Engineer: The target is a thioredoxin-dependent peroxiredoxin from the Bacteroidota/Chlorobiota group.

Target sequence: MIPEGVPAPDFTATTTDGTVVTLSHFQGSNNVVLFFYPEDDTPGCTREACGFRDAKPEYDAADTVIFGVSLDDQSSHQAFTEKFSLNFPLLVDSGGEICAAYGVPVNNGWPKRVTFLINKEGIISKVWEQVHVAAHATEVLQELLAPKKVE

Starting minibinder: GDDDDEDDENFKFFEEMYLEYVIDDYDYENKRRFLRRMRRFIRRMKRKKLPRRLRRQLERLRRQYRDLRRRAKEQERKEKKKKKKKR

Predicted complex (target, then binder):
């Protein structure tokens, strides 16, 4: 894992609907939640994604965009999104390049569940290496909204 | 040593996923997809010369596979019963 306090590695990726996003384009405007998950349309990944879906209005109010990352292709992301009415984009990382850049282990094509919170300066402000899928979206939101402490 | 570490991580992952499928009443087709991946992994491990610890984990995973397959068949019957009622 790359650590908290360093610049988030930049990337350009295709999203669920075929549009292209570049991480650095959000700097100055948005915080970014980047959550890595093993595979579309599996129980834990679905709980995690649905949690973010349900909390989306609170994230919007905090100027925060949400991206899910797995090695699944665009067609898989489209089906997953449609099935569960997801309202945020999933990123296609079929080559595992984003996972590698962030130091996220990939086993049998399954990224480890890791979440990065990236602030408006493009700096990783928090990393979750242990994700409890049922409460995760709420935990990340609480961190996002917490008063910052000077270290 | 590195092969044993990778295998150990894979056994842990399959056990984690199995537990998620037991807790969640996930749809039949997705359980079948996961069952196919479990079966392939089990076959691959059966062909390897595993240390004693991993052989015990393999036997546990084989039991978990059978349990999940049984649960998937039960769910399939429930889903077919629901479709008949709606007709």

Analyst: Every structure and binding outcome here is a computational prediction, not a measurement.

Engineer: The first round puts E20S in the binder's first helix and D27V in the following loop. I claim this binds better than the start. Agree or disagree?

Analyst: Disagree; it is predicted to bind worse. The swaps remove negative charges, but neither design settles into a trustworthy position on the target, so contacts can't explain the difference. The start remains the current lead.

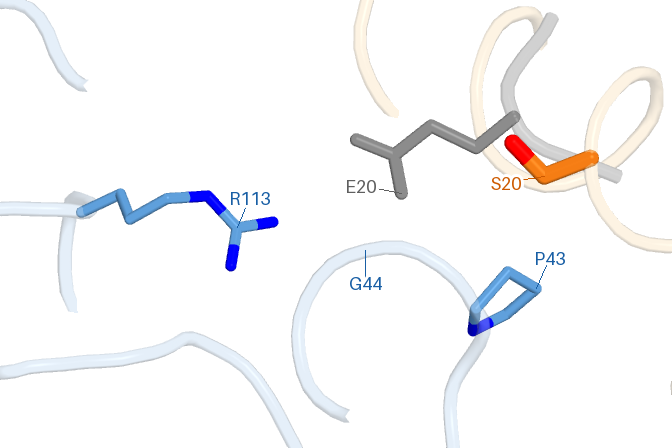
The binder's E20S swap near target P43, G44 and R113, with the old side chain gray, the new one orange and target residues blue. Throughout, dashed lines are the polar contacts of just the one model drawn; the text follows the consensus of the predictions, so the two can differ.

Engineer: Might N30F with R37H, both in the second helix, be expected to bind more poorly?

Analyst: Yes, poorer binding is expected. A small amide becomes an aromatic ring, and a long positive side chain becomes a shorter, mostly neutral one. The binder's placement is still uncertain, and both swaps are dropped.

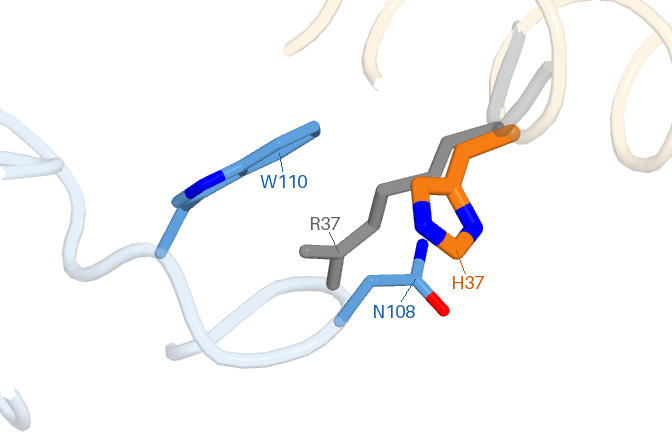
R37H near target N108 and W110, with the old binder laid onto the new pose.

Engineer: Would N30M with R33H, in that same helix, be a step backward?

Analyst: Yes, predicted binding worsens. This again adds a hydrophobic side chain and gives up an arginine, with no dependable docking to reveal which matters. We keep the start.

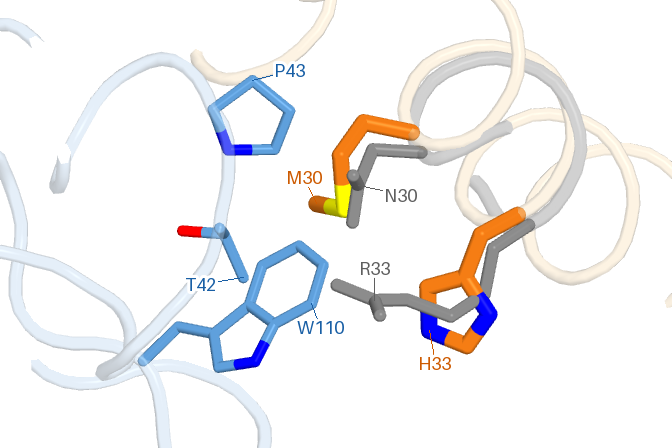
R33H and N30M near target T42, P43 and W110, with the old binder laid onto the new pose.

Engineer: Is the interaction likely to be reinforced by Y21T in the first helix and R44H in the second?

Analyst: No, it is predicted to be undermined. Threonine offers less surface than tyrosine and suits helices less well, but without a reliable interface I can't assign a cause. Neither swap stays.

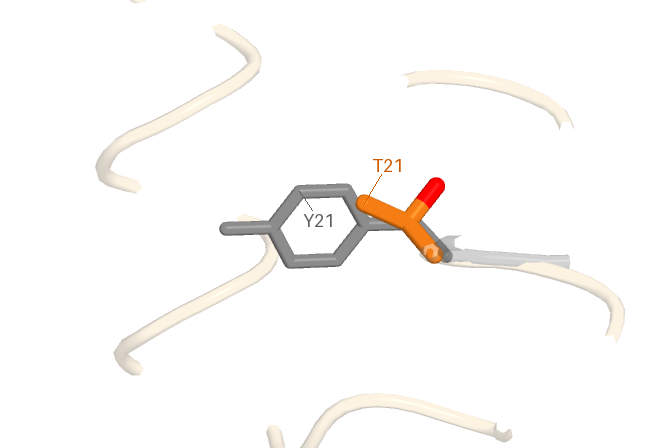
Y21T with the old binder laid onto the new pose and no target residue close enough to draw.

Engineer: Next are E9G and F14Y, both in the first helix. Suppose I say they improve binding.

Analyst: I agree; predicted binding is far better. The binder now has a credible pose, with the backbone of its G9 hydrogen bonding to target N107 and its Y14 resting against target W110. Losing the glutamate may let the backbone approach, while tyrosine keeps an aromatic face suited to tryptophan. The swaps arrive together, so they share the credit, and this becomes the current lead.

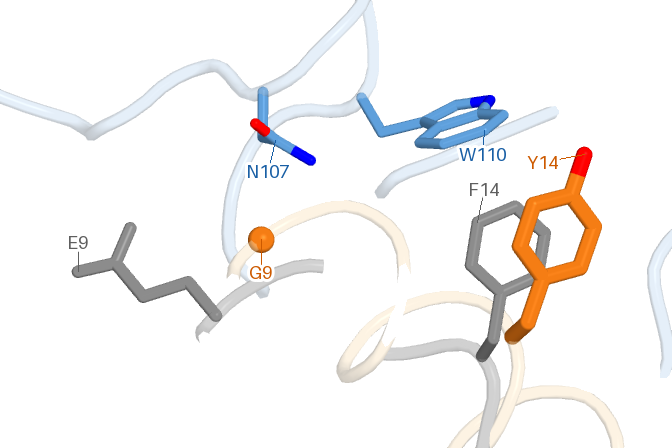
F14Y and E9G beside target N107 and W110.

Engineer: Should we expect poorer binding from F13M in the first helix plus R69K in the third?

Analyst: No, it should bind better. The binder's F13 lies against target W110, whereas M13 reaches both W110 and P38, perhaps because a flexible chain fits around those rings more easily. The binder's M17 also meets P38 now, and its R37 hydrogen bonds to the backbone of target N108. Position 69 has no lasting contact either way, so M13 is the likelier cause, though it isn't tested alone. Both carry forward.

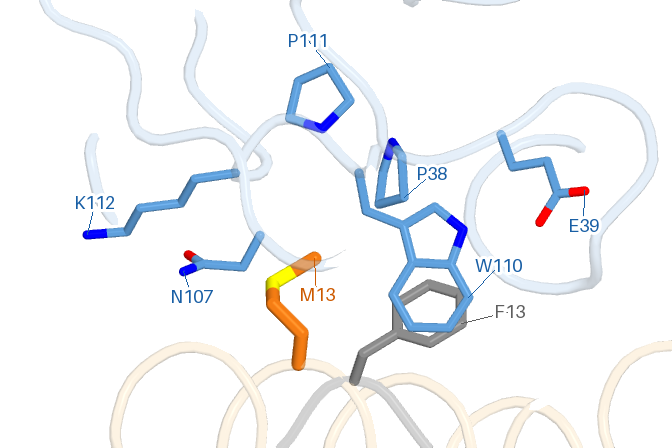
F13M among target P38, E39, N107 and W110.

Engineer: Would R33Y alone, in the second helix, set the binder back?

Analyst: Yes, modelled binding worsens. In the current lead, the binder's R33 forms a salt bridge with target E39, and tyrosine only grazes that residue. Losing the charge pairing beside an acidic loop probably explains the drop. Arginine stays.

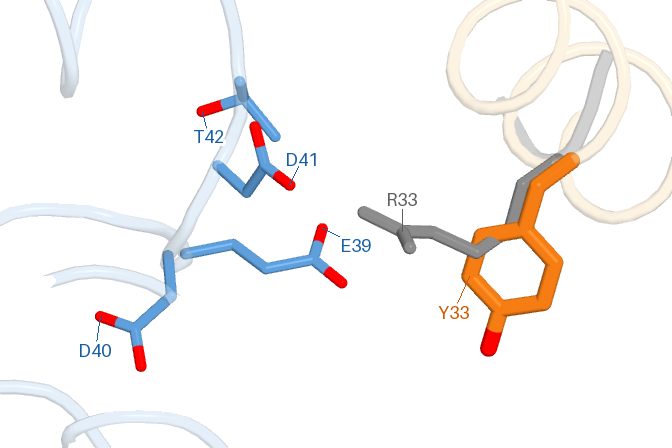
R33Y beside target E39, D40, D41 and T42.

Engineer: Is D24F, in the loop after the first helix, likely to strengthen the interaction?

Analyst: Yes, it is predicted to. The binder's D24 touches target P43 and forms a salt bridge with R47. Phenylalanine gives up that bridge but spreads across target P43, G44, R47 and V133. Covering this largely nonpolar patch seems to be worth more than the charge pair. F24 joins the current lead.

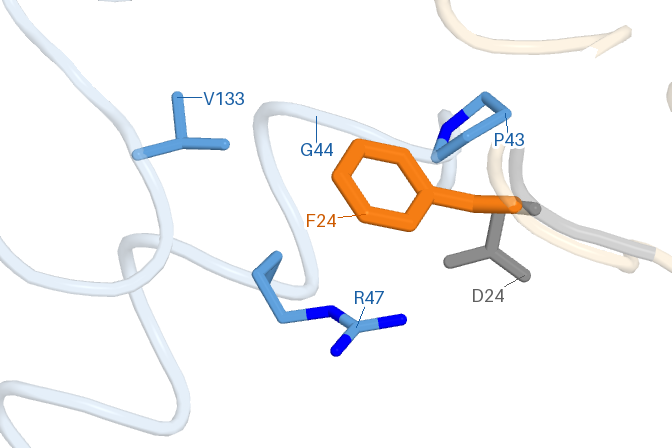
D24F against target P43, G44, R47 and V133.

Engineer: Then I claim that Y26F and D27F, in the same loop, make a better binder. Agree?

Analyst: Disagree; the prediction is far worse. The binder's Y26 hydrogen bonds to target D41 and T46. Phenylalanine still sits against target T42, P43, T46 and F84, but has no hydroxyl for those bonds. The binder's D27, though close to the like-charged target D41, makes a salt bridge with K83, which F27 merely brushes. Either polar loss could be costly, and both swaps are discarded.

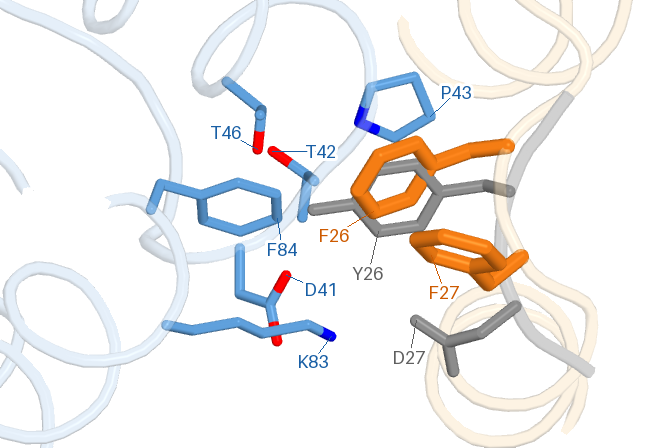
Y26F and D27F with target D41, T42, P43, T46, K83 and F84.

Engineer: Might G9N with Y21E, both in the first helix, weaken binding?

Analyst: Yes, much poorer binding is expected, and the pose becomes unreliable. In the current lead, G9 just skims target N107 and Y21 leans on target P43. Aromatic rings pair well with proline, and a charged glutamate is a poor substitute. Asparagine might also crowd position 9, so I can't separate the effects. The current lead stands.

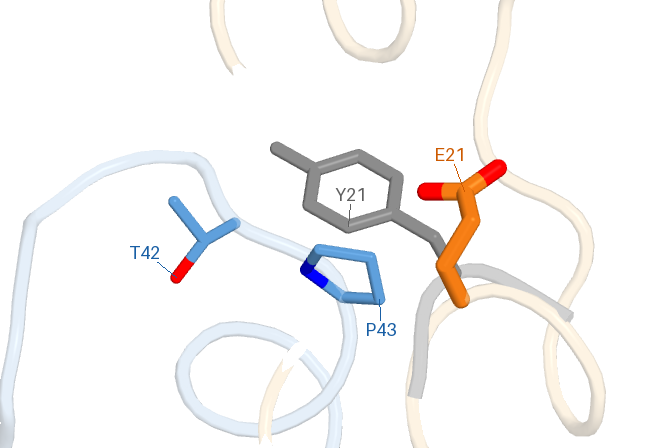
Y21E near target T42 and P43, with the variant laid onto the earlier design's pose.

Engineer: Would E20D in the first helix and K46E in the second be a step backward?

Analyst: No, a predicted step forward. The binder's shorter D20 keeps the salt bridge to target R113 and the contact with G44, though it loses E20's hydrogen bond to the G44 backbone. The binder's E16 now pairs with R113 too, perhaps because there is more room. Binder position 46 has no persistent contact before or after, but a charge reversal could act indirectly. The pair enters the current lead.

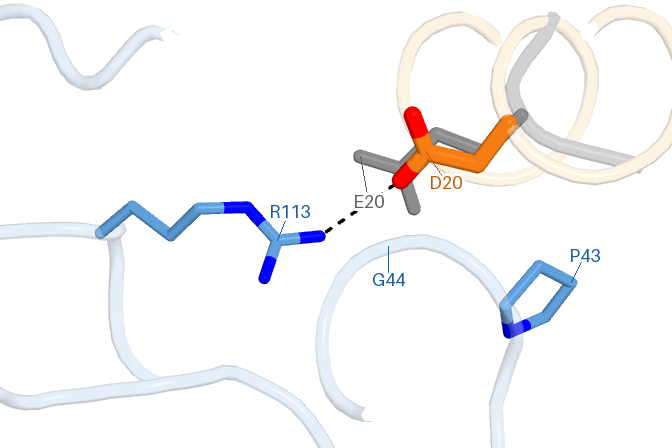
E20D beside target P43, G44 and R113.

Engineer: Are D27E in the loop and N30V in the second helix likely to reinforce the interaction?

Analyst: No, they are predicted to undermine it badly, leaving no dependable pose. In the current lead, D27 pairs with target K83 and N30 hydrogen bonds to the backbone of target D41. Glutamate keeps the charge but changes its reach, and valine's side chain can't hydrogen bond. This round alone can't apportion the blame, and neither swap is kept.

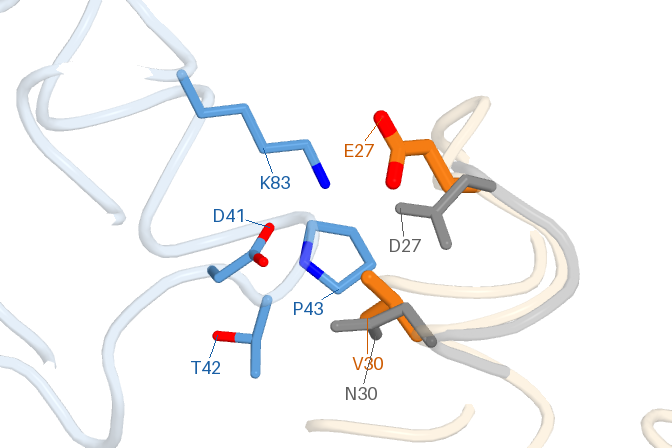
N30V and D27E near target D41, T42, P43 and K83, with the variant laid onto the earlier design's pose.

Engineer: My next claim is that G9S in the first helix with Y26V in the loop beats the current lead.

Analyst: I disagree; it is predicted to bind worse. Serine, like glycine, hardly meets target N107. The binder's Y26 fits among target D41, T42, P43, T46 and F84, hydrogen bonding to D41, T46 and the T42 backbone, while valine reaches only P43. The binder's N10 also loses its bond to the target N108 backbone. New contacts from binder D20 to target P43 and binder R33 to the target D41 backbone apparently don't compensate. Losing tyrosine is the likelier cause, and both swaps are dropped.

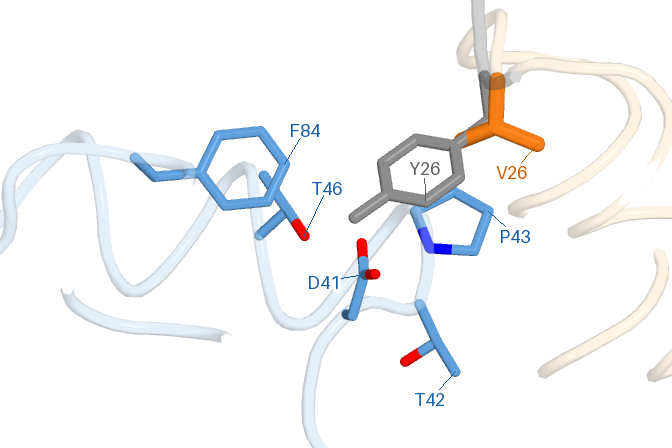
Y26V with target D41, T42, P43, T46 and F84.

Engineer: Might E74K, in the third helix, be expected to bind more poorly?

Analyst: No, predicted binding is similar. Neither side chain stays in touch with the target, which probably explains why reversing the charge matters so little. We keep E74.

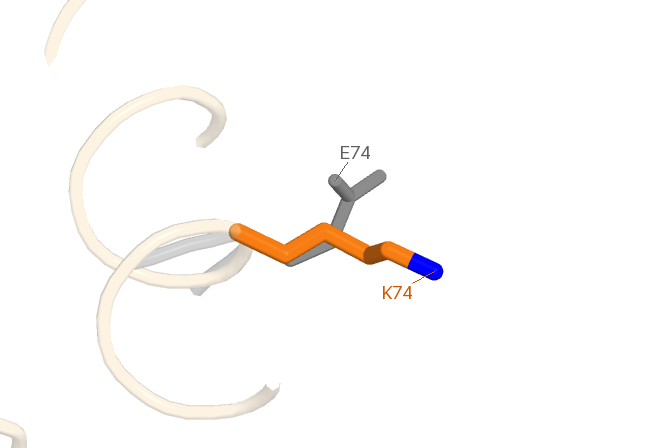
E74K, with no target residue close enough to draw.

Engineer: Would N30V by itself be a step backward?

Analyst: No, the prediction is more like standing still. Valine trades the hydrogen bond to the target D41 backbone for a glancing touch, and the binder's D27 no longer sits close to that like-charged residue. The bond seems dispensable, or relief from repulsion may offset its loss. This suggests the earlier large drop comes from D27E, alone or combined with N30V. The current lead keeps N30.

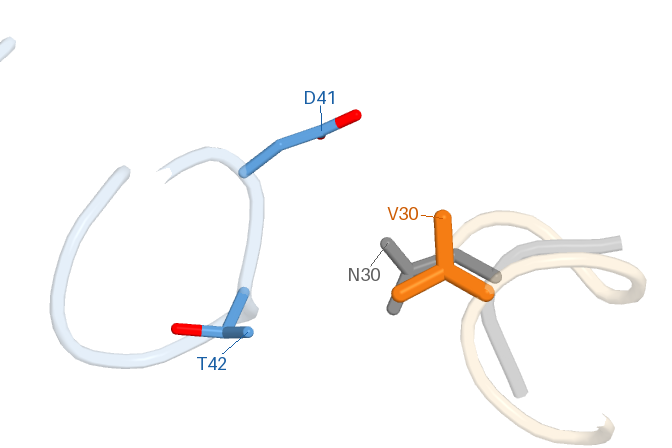
N30V beside target D41 and T42.

Engineer: Is binding likely to be reinforced by Y21H in the first helix and F41A in the second?

Analyst: No, it is expected to be much weaker. Histidine still rests on target P43, with a smaller, more polar ring. The binder's F41 lightly touches target N108, and alanine loses that touch. The binder's N10 and Y14 also lose contacts with N108, although its R33 regains the bridge to target E39. F41 may help brace the helices against that loop, but Y21H could contribute as well. Neither carries forward.

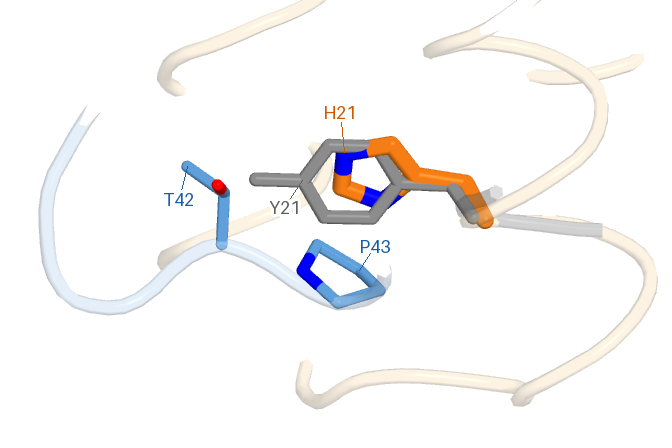
Y21H beside target T42 and P43.

Engineer: Say I claim Y21R in the first helix with F34L in the second gives a better binder. Agree or disagree?

Analyst: Disagree; modelled binding is far worse, and the binder's placement becomes uncertain. The swaps remove the ring of Y21 from target P43 and that of F34 from target W110. Arginine brings charge to a nonpolar contact, and leucine lacks a flat face. Every replacement of Y21 so far fares worse, but always alongside another swap, so its importance remains an inference. The current lead is unchanged.

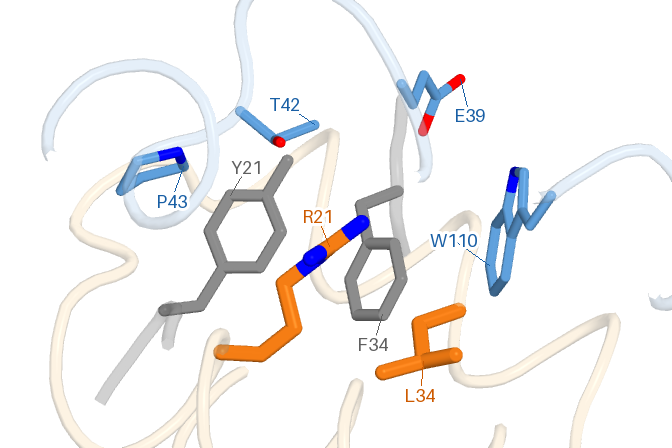
Y21R and F34L with target E39, T42, P43 and W110.

Engineer: Might M13Q in the first helix with R33A in the second bind more poorly?

Analyst: Yes, far poorer binding is expected, with no convincing pose. The binder's M13 nestles against target P38 and W110, where glutamine would put a polar amide on a hydrophobic surface. R33 has no stable contact in the current lead, which points toward M13Q. Still, R33 pairs with target E39 in other designs, so its loss may count too. Both are set aside.

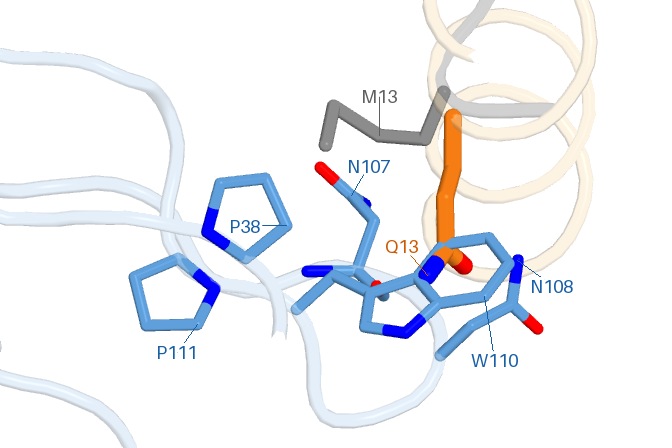
M13Q near target P38, N107, N108, W110 and P111, with the variant laid onto the earlier design's pose.

Engineer: Which design comes out best overall?

Analyst: The one carrying E9G, F13M, F14Y, E20D, D24F, K46E and R69K. It is predicted to bind far better than the start, with a confidently modelled interface.

Final sequence: GDDDDEDDGNFKMYEEMYLDYVIFDYDYENKRRFLRRMRRFIRRMERKKLPRRLRRQLERLRRQYRDLKRRAKEQERKEKKKKKKKR

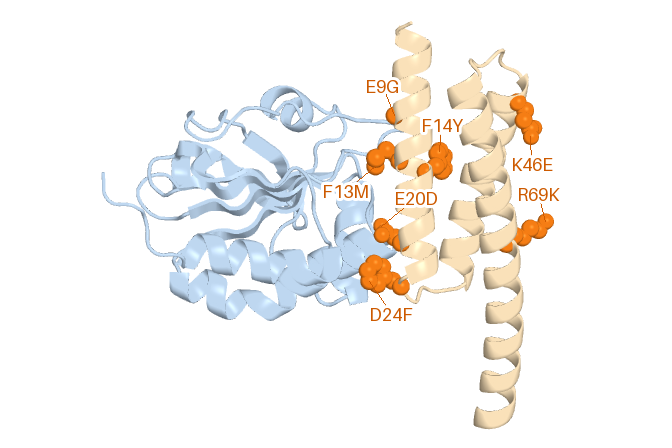
The whole final complex, with the target pale blue, the binder pale orange and side chains that differ from the start as orange spheres.

Engineer: What does this target want from a binder?

Analyst: The predictions favor hydrophobic cover over two patches. Around target P38 and W110, the binder uses flexible methionines at 13 and 17 and aromatic rings at 14 and 34. Around target P43, it uses Y21, F24 and Y26, with F24 extending to target V133 and Y26 combining a ring against target F84 with hydrogen bonds to target D41, T42 and T46.

Polar partners complete the favored interface. Binder E16 and D20 pair with target R113, and binder D27 with target K83. Binder R37 links target E39, N108 and W110, while binder N10 hydrogen bonds to N108. The best design also retains its G9, R33 and F41. Binder positions 30 and 74 look more forgiving, at least for valine and lysine respectively.

The predictions argue against polar or charged replacements at binder positions 13 and 21, stripping the hydroxyl or ring from 26, changing the aspartate at 27, and putting tyrosine at 33. Most of those warnings come from paired swaps, so they are firmer for the combinations than for any single position.